Q: How does a binder grip a site on the FeoA domain protein from Candidatus Methanollivieraceae, where greasy helix side chains lie beside polar strand backbone and charged loops?

A: It has to cover the nonpolar surface while replacing the hydrogen bonds that polar groups lose when water leaves. The structures here are computed, so every effect on binding is a prediction, not a measurement.

Q: The target sequence is: MTSLNDVEPETTMIVDRIEGDIVIKANLNMVGIFEGVELTVVDTMAPPSKRELYVTTKIGEELVTIGRGLAGKILVS

The starting nanobody is: QVQLQESGGGLVQAGGSLRLSCAASGNISILSFMGWYRQAPGKEREFVAAIVSFDGTDYADSVKGRFTISRDNAKNTVYLQMNSLKPEDTAVYYCASEAEYYWGQGTQVTVSS

Folding the sequences together gives this model.
Amino acid sequence: MTSLNDVEPETTMIVDRIEGDIVIKANLNMVGIFEGVELTVVDTMAPPSKRELYVTTKIGEELVTIGRGLAGKILVS
Amino acid sequence: QVQLQESGGGLVQAGGSLRLSCAASGNISILSFMGWYRQAPGKEREFVAAIVSFDGTDYADSVKGRFTISRDNAKNTVYLQMNSLKPEDTAVYYCASEAEYYWGQGTQVTVSS
């Protein structure tokens, strides 16, 4: 298991666990992030400083961008 | 496929104001990031402002206090209110979504002295 923050771009992972309370989990579930889902971290054309703040993932045909604070609560393998 | 269409650019005198709009359309359920970048002649594209779901707003230091980003979720539209404009704000302004995965075609903003 590793944090979503540590996943290299163009890498596909499965969500193993989401840390946090029910509000954090509900917010992530609303954007398609829940235990068992397959997601791929995508490379973006953002200036390097913005890649340090946000991560963008692809889940099916949808793109989801979240802050790295929330991404650090998402454990994948 | 997502399409982003900017509007609201133009010519304005220094000290003036403009409001840019970016309307999102197409086959996307959630836009978790909407932002503005700009590119002046002979310079690299630079970040201006963004709204990120659950994380709020962010601004480049050069525009803090002068520019305000806002969103109308009912219209899938993001706005950039630009006040106290300076000649160095002259650039093509681009809308971007999903951490720059989708881009608009740009709108010209020209600030005369």

Numbering runs sequentially along each chain, not by an antibody scheme, and all mutations are in the binder. What do Ile28Pro and Ile30Phe in CDR1 do, together with Asp55Thr in CDR2?

A: Ile28 has no lasting contact, Ile30 rests against target Val31, and Asp55 hydrogen-bonds to the backbone of target Gly67. Predicted affinity falls, so the starting sequence remains the working design. The variant cannot be placed reliably, leaving no contacts to explain why.

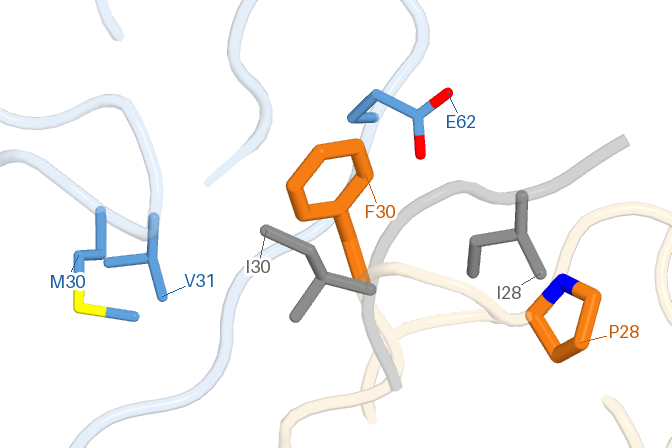
Ile30Phe and Ile28Pro are shown near target Met30, Val31 and Glu62, with old side chains gray, new ones orange and target residues blue. Throughout, dashed lines are the polar contacts of just the one model drawn; the text follows the consensus of the predictions, so the two can differ.

Q: What about Ser53Ile and Thr57Pro in CDR2, with Ala99Gly in CDR3?

A: Of these, only Ala99 holds a contact, with target Thr44. Predicted affinity rises, and all three enter the working design. Gly99 makes a backbone hydrogen bond to target Thr65, Ile53 grazes target Val31, Thr65 and Ile66, and Pro57 stays clear. Glycine may let the backbone approach more closely, though its share is not isolated.

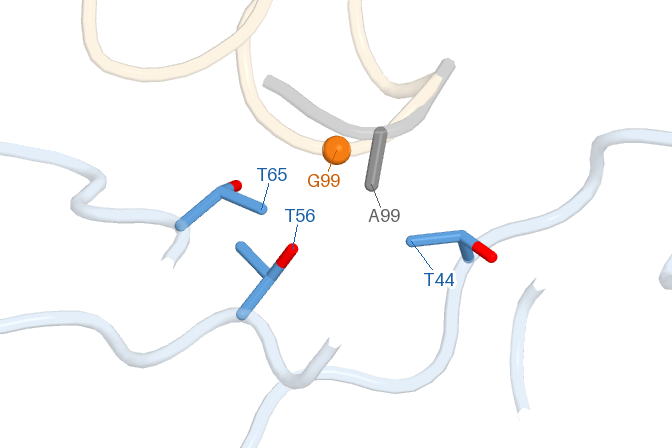
Ala99Gly is shown with target Thr44, Thr56 and Thr65.

Q: And Ser29His with Phe33Leu, both in CDR1?

A: Ser29 hydrogen-bonds to target Glu62, while Phe33 lies against target Tyr54 and Thr65. The pair is predicted to be advantageous and is kept. The binder resettles: His29 bonds to Glu62 through side chain and backbone and reaches target Val31 and Gly32, while Leu33 meets target Met45, Pro47 and Thr65. New backbone bonds from binder Ile28 to Glu62 and binder Ile30 to target Met30 suggest a better-seated loop.

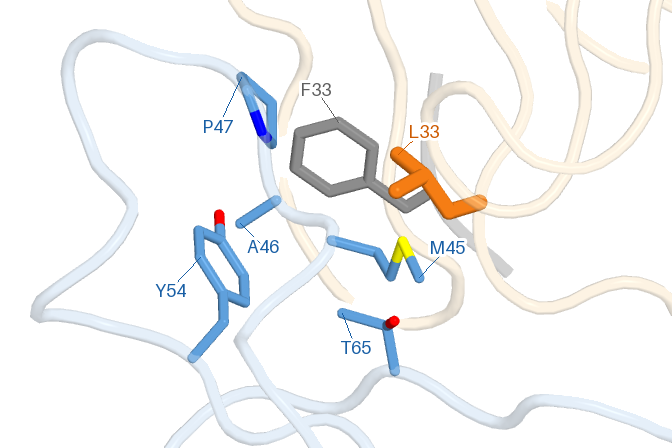
Phe33Leu is shown with target Met45, Ala46, Pro47, Tyr54 and Thr65.

Q: How do Phe54Leu in CDR2 and Glu98Gln in CDR3 fare?

A: Phe54 touches target Asn27, Met30 and Leu70, and Glu98 touches target Leu63. Predicted affinity falls, and neither is adopted. Leu54 trades Met30 for target Ile24, and Gln98 adds hydrogen bonds to target Thr65. However, the binder moves and its Ile28 lets go of target Glu62, which may offset those gains.

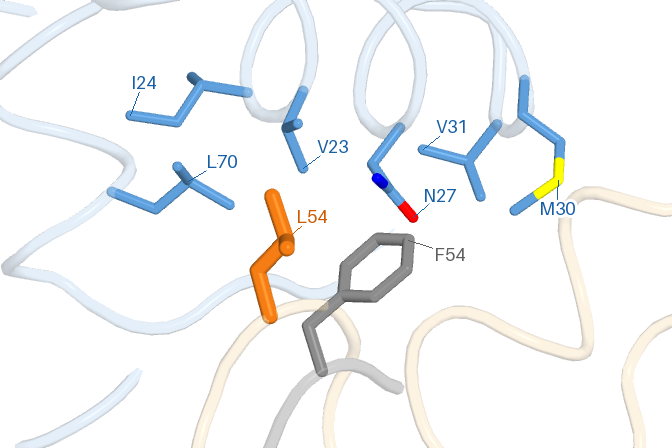
Phe54Leu is shown with target Ile24, Asn27, Met30 and Leu70.

Q: Suppose Glu98Gln comes with Gly99Ala?

A: Glu98 leans on target Leu63, and Gly99 now just brushes target Met45. This combination is predicted to be damaging and is dropped. Gln98 hydrogen-bonds to Leu63's backbone and target Thr65, and Ala99 contacts target Ala46, but binder Ile28 again releases target Glu62. The added methyl may nudge the binder out of position.

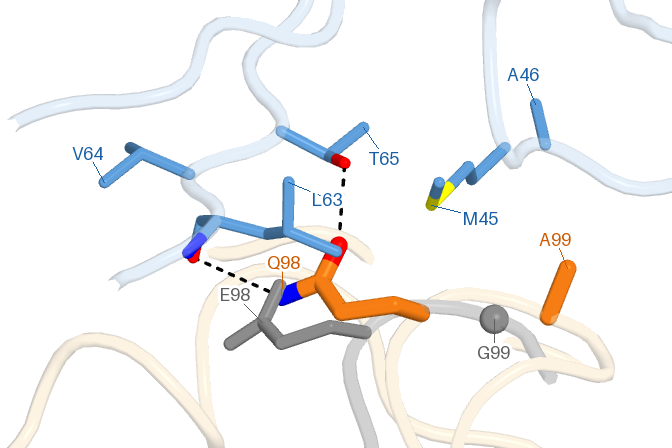
Glu98Gln and Gly99Ala are shown with target Met45, Ala46, Leu63 and Thr65.

Q: What if Glu98Gln is paired with Tyr101Arg, also in CDR3?

A: Both original residues rest against target Leu63. Predicted affinity falls, leaving the working design unchanged. Gln98 adds contact with target Met45 and a bond to target Thr65, while Arg101 only skims Leu63. CDR1 loses backbone hydrogen bonds to target Glu62 and Met30, a plausible cost.

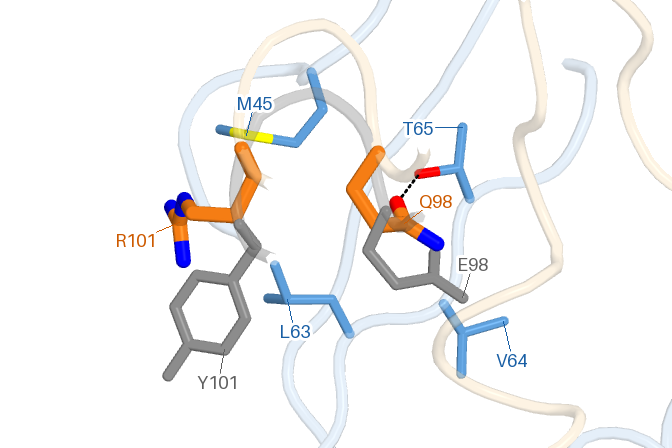
Glu98Gln and Tyr101Arg are shown with target Met45, Leu63 and Thr65.

Q: What happens with Ile53Phe and Pro57Arg in CDR2?

A: Ile53 sits against target Val31, and Pro57 makes no lasting contact. Predicted affinity falls sharply, so both are discarded. Phe53 reaches target Asn27 as well as Val31, and Arg57 finds no partner, while binder Asp55 loses its hold on target Tyr54. A bulkier ring or the loss of proline's rigidity could be distorting the loop.

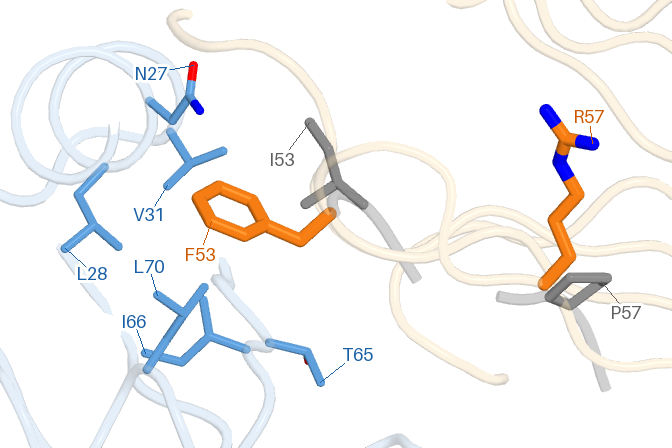
Ile53Phe and Pro57Arg are shown with target Asn27, Val31, Thr65 and Ile66.

Q: How about Leu33Tyr, Phe54Leu and Glu98Gln together?

A: Leu33 touches target Met45, Pro47 and Thr65; Phe54 touches target Asn27, Met30 and Leu70; Glu98 touches target Leu63. The set is predicted to be damaging and is not kept. Tyr33 lies against target Tyr54 and Thr65, Leu54 reaches target Ile24, and Gln98 bonds to Leu63's backbone. The repositioned binder loses CDR1's hydrogen bonds to target Glu62, which may explain the decline.

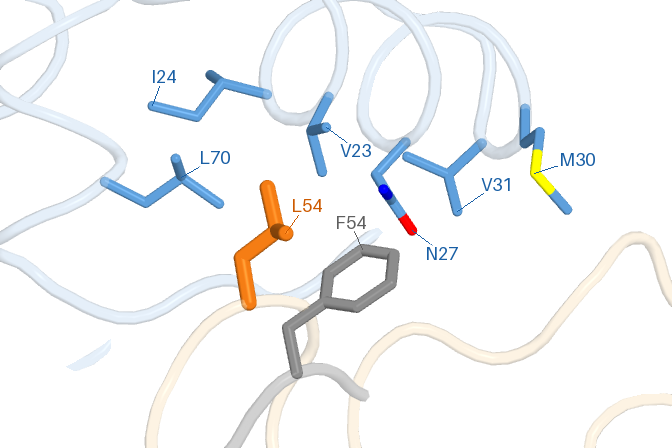
Phe54Leu is shown with target Ile24, Asn27, Met30 and Leu70.

Q: And Phe54Leu and Glu98Gln with Gly56Pro in CDR2?

A: Phe54 and Glu98 start from those same contacts, and Gly56 has no lasting partner. Predicted affinity rises, and all three join the working design. The binder shifts, with Leu54 against target Ile24, Asn27 and Leu70, and Gln98 bonded to target Thr65. The other two mutations lose without Pro56, so proline makes the difference in this setting. As it holds no target contact, it probably acts by stiffening CDR2.

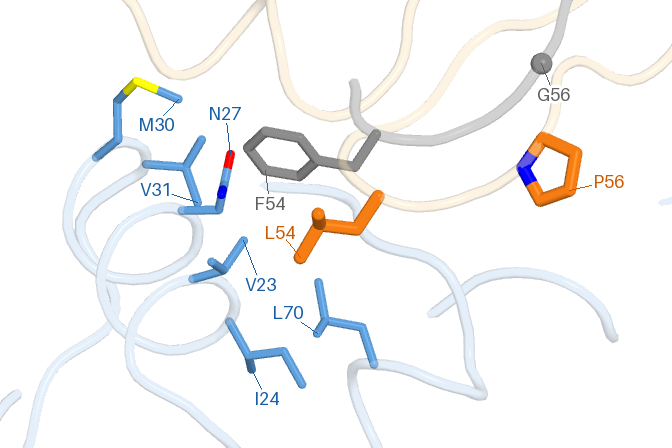
Phe54Leu and Gly56Pro are shown with target Ile24, Asn27, Met30 and Leu70.

Q: From there, what do Leu33Tyr and Tyr101Arg do?

A: Leu33 now contacts target Tyr54 and Thr65. Tyr101 bonds to the backbone of target Asp43 and covers target Met45 and Leu63. Predicted affinity falls, and the pair is set aside. Tyr33 reaches no new partner, while Arg101 retains only Leu63. Binder Glu100 also loses its backbone bond with Met45, so CDR3 may be less well anchored.

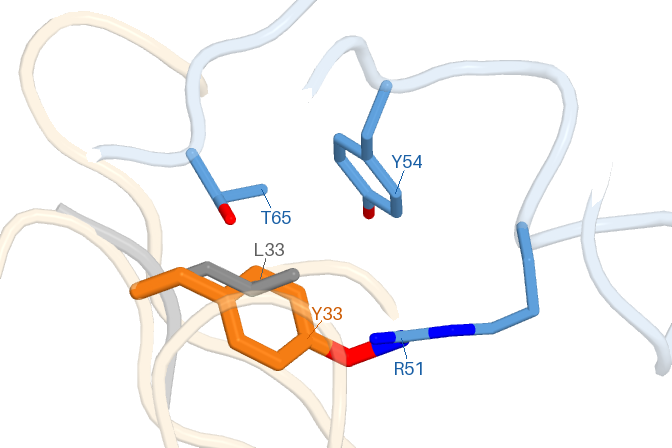
Leu33Tyr is shown with target Arg51, Tyr54 and Thr65.

Q: What if Tyr101Arg comes with Leu31Pro in CDR1?

A: Tyr101 again starts against target Asp43, Met45 and Leu63, while Leu31 has no lasting contact. This round is predicted to be advantageous, and both carry forward. Arg101 keeps Leu63 and hydrogen-bonds to the backbone of target Glu61. The binder resettles, and its Ile28 regains target Glu62. Pro31 stays clear of the target but may shape CDR1; arginine's own worth is unclear, since it also appears in losing rounds.

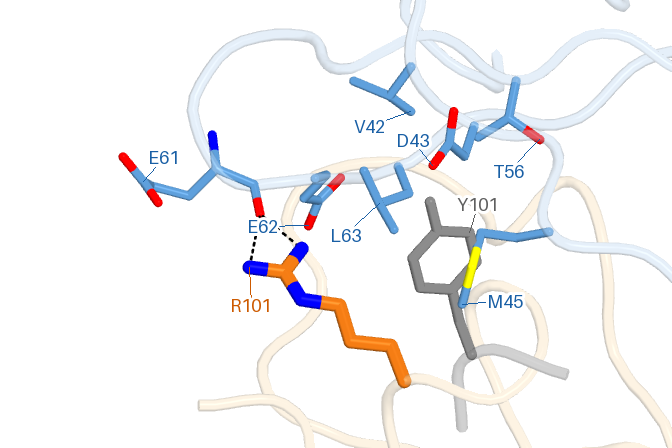
Tyr101Arg is shown with target Asp43, Met45, Glu61 and Leu63.

Q: What about Ile53Ala, Leu54Met and Asp55Gly, side by side in CDR2?

A: Ile53 contacts target Asn27 and Val31, Leu54 contacts Asn27 and target Leu70, and Asp55 hydrogen-bonds to target Tyr54. Predicted affinity falls steeply, and the working design stands. No dependable binding arrangement emerges. Removing nonpolar bulk and a polar anchor while loosening the backbone is a possible cause.

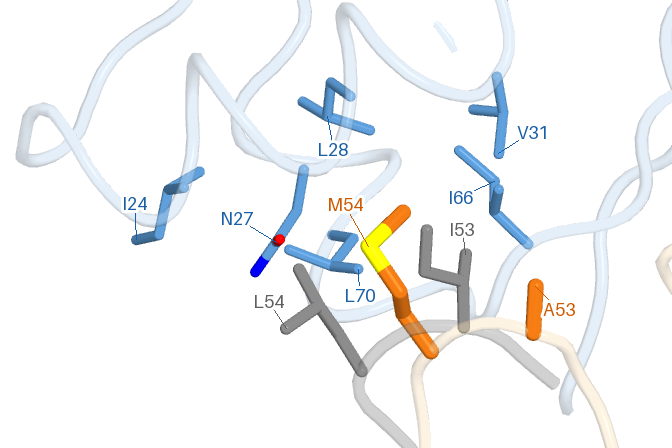
Leu54Met and Ile53Ala are shown with target Ile24, Asn27, Val31 and Leu70.

Q: How do Leu33Arg, Gln98Leu and Gly99Gln compare?

A: Leu33 touches target Thr65, Gln98 lies along target Glu62 and Leu63 and bonds to the latter's backbone, and Gly99 grazes target Met45. The trio is predicted to be severely damaging and is rejected. Arg33 keeps Thr65, Leu98 only brushes Leu63, and Gln99 finds no partner. Leucine cannot replace glutamine's hydrogen bond, and CDR1 loses backbone bonds to Glu62; both losses probably contribute.

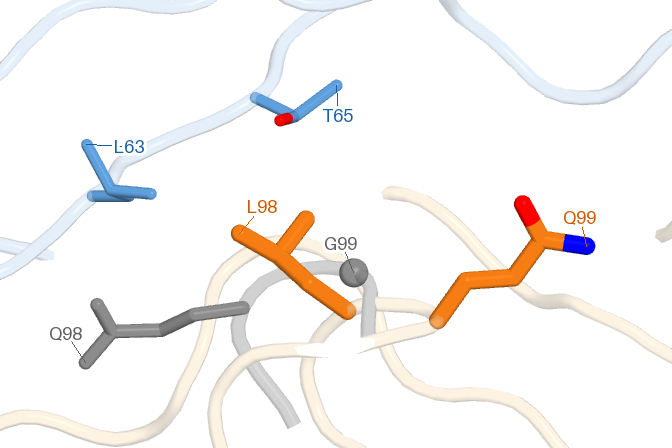
Gly99Gln and Gln98Leu are shown with target Leu63 and Thr65, the old binder laid onto the new pose.

Q: And Gly26Asp in CDR1, Val52Leu in CDR2 and Glu100Gly in CDR3?

A: Gly26 skims target Glu62, Val52 nestles against target Tyr54 and Ile66, and Glu100 lightly touches target Met45, Pro48 and Arg51. Predicted affinity falls a long way, so none is retained. Asp26 and Gly100 hold no contacts, while Leu52 adds target Thr65. Binder Asp55 loses its bond to Tyr54, and binder Asp58 its salt bridge with target Lys50, perhaps because the longer leucine displaces CDR2.

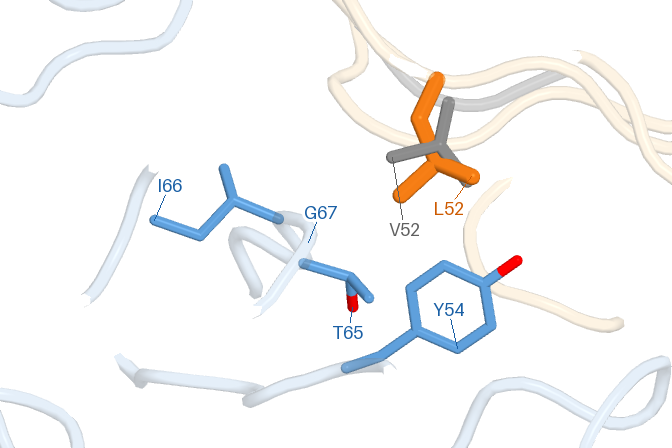
Val52Leu is shown with target Tyr54, Thr65, Ile66 and Gly67.

Q: What does Ile30Val do alone?

A: Ile30 rests on target Met30, and their backbones share a hydrogen bond. Predicted affinity rises, and Val30 enters the working design. It preserves both interactions and adds target Val31. Being one carbon smaller apparently lets it fit more snugly against the helix.

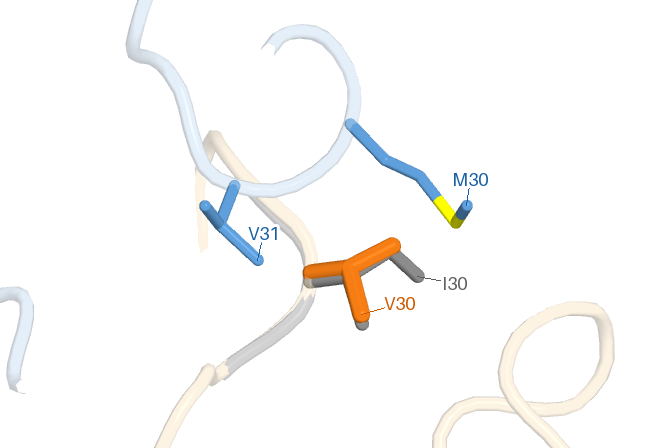
Ile30Val is shown with target Met30 and Val31.

Q: And Val52Arg alone?

A: Val52 sits among target Pro47, Tyr54 and Ile66. The mutation is predicted to be strongly damaging, so valine stays. Arg52 forms a salt bridge with target Glu52 and keeps Tyr54, but gives up Pro47 and Ile66. The binder moves, pulling its Leu33 off target Ala46 and Pro47. An exposed charge pair seems poor compensation for close nonpolar packing.

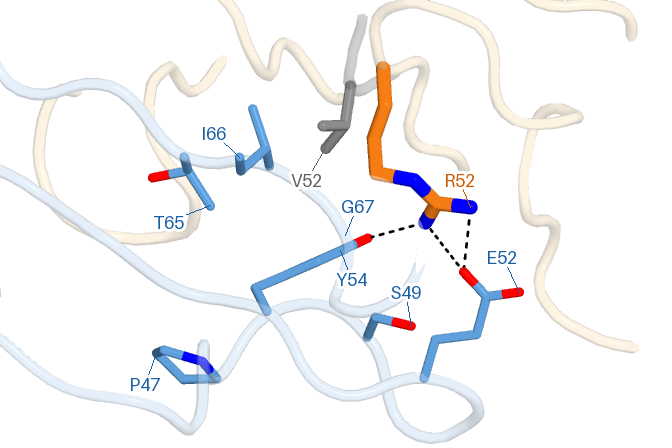
Val52Arg is shown with target Pro47, Glu52, Tyr54 and Ile66.

Q: What follows from Ser32Asp in CDR1, with Ile53Pro and Gly99Ser?

A: Ser32 touches target Val31 and bonds to the backbone of target Thr65. Ile53 contacts target Asn27 and Val31, and Gly99 brushes target Met45. Predicted affinity falls sharply, and all three are dropped. The variant's placement is too uncertain to yield contacts, though burying aspartate's charge in serine's place could be costly.

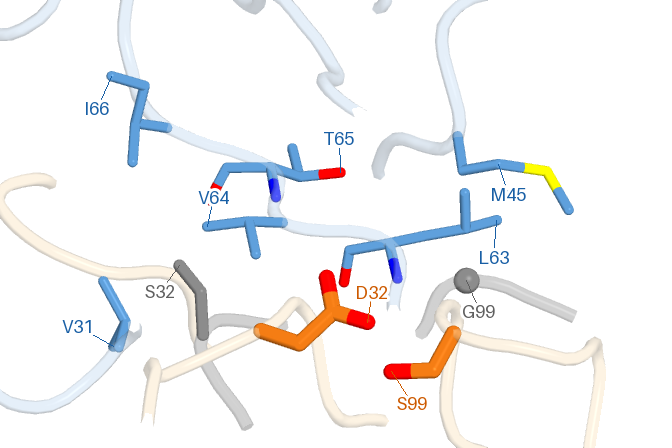
Ser32Asp and Gly99Ser are shown with target Val31, Met45 and Thr65, the variant laid onto the earlier design's pose.

Q: How do Gln98Tyr and Glu100Ile fare?

A: Gln98 contacts target Glu62 and Leu63, bonding to the latter's backbone, while Glu100 grazes target Met45. The pair is predicted to be damaging and is not adopted. Tyr98 keeps only its packing against Leu63, and Ile100 has no lasting contact. The missing hydrogen bond is a likely contributor.

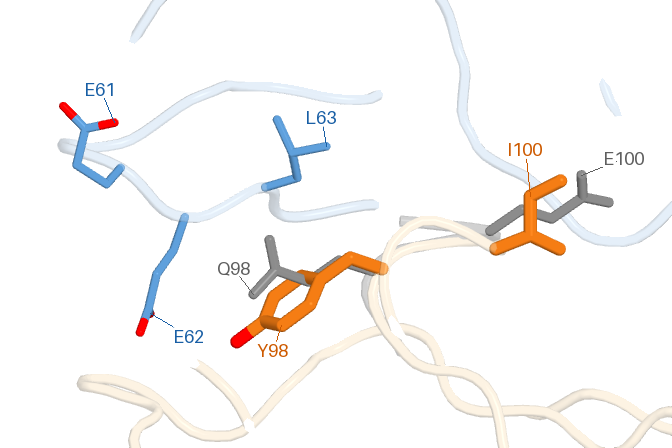
Gln98Tyr and Glu100Ile are shown with target Glu61, Glu62 and Leu63.

Q: What about Gly26Asp, Ser32Lys and Leu54Arg?

A: Gly26 now has no lasting partner, Ser32 sits against target Val31 and bonds to target Thr65's backbone, and Leu54 contacts target Ile24, Asn27 and Leu70. Predicted affinity falls heavily, and the working design is unchanged. No trustworthy complex emerges; long charged side chains plausibly suit neither serine's small space nor leucine's greasy patch.

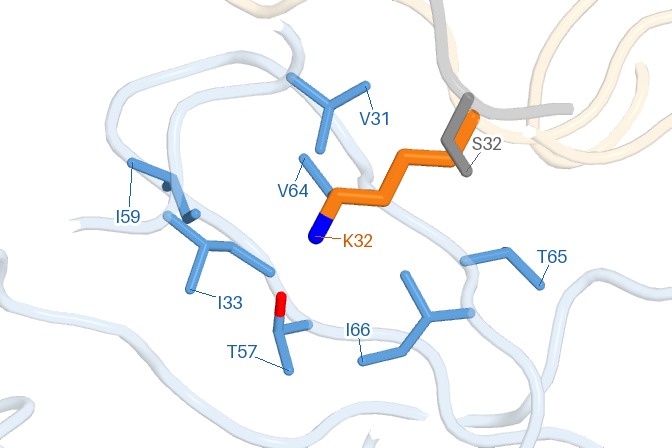
Ser32Lys is shown with target Val31, Val64, Thr65 and Ile66, the variant laid onto the earlier design's pose.

Q: Which design comes out best overall?

A: The one completed by Ile30Val, with a confidently modelled interface and predicted affinity far above the start. It also carries Ser29His, Leu31Pro, Phe33Leu, Ser53Ile, Phe54Leu, Gly56Pro, Thr57Pro, Glu98Gln, Ala99Gly and Tyr101Arg.

Its sequence is: QVQLQESGGGLVQAGGSLRLSCAASGNIHVPSLMGWYRQAPGKEREFVAAIVILDPPDYADSVKGRFTISRDNAKNTVYLQMNSLKPEDTAVYYCASQGERYWGQGTQVTVSS

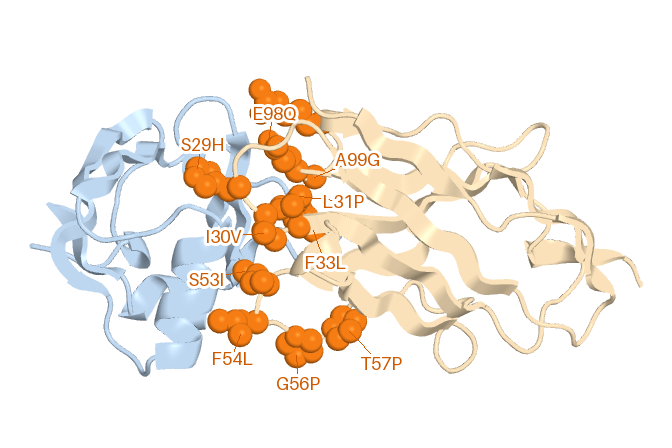
The whole final complex is shown with the target pale blue, the binder pale orange and side chains that differ from the start as orange spheres.

Q: So what does this target want from a binder?

A: The predictions favor modest aliphatic side chains against its nonpolar patches. Binder Val30, Ile53 and Leu54 cover the helical surface around target Ile24, Asn27, Met30, Val31 and Leu70, while binder Leu33 and Val52 meet the region around target Pro47, Tyr54, Thr65 and Ile66.

They also favor well-placed polar partners. Binder His29 and the backbone of binder Ile28 hold target Glu62. Binder Ser32, Gln98 and Arg101 bond to the backbone of target Thr65, Leu63 and Glu61, respectively. Binder Asp55 bonds to target Tyr54, and binder Asp58 pairs with target Lys50. Proline at binder position 56 appears to help without a direct contact, and glycine at 99 may leave useful room.

The predictions disfavor arginine at binder position 52. With less certainty, because the mutations come in groups, they argue against charges at 32 and 54, aromatic rings at 30, 33 and 53, and giving up the hydrogen-bonding side chains at 55 and 98. A new contact seldom appears to pay when it disturbs the existing fit.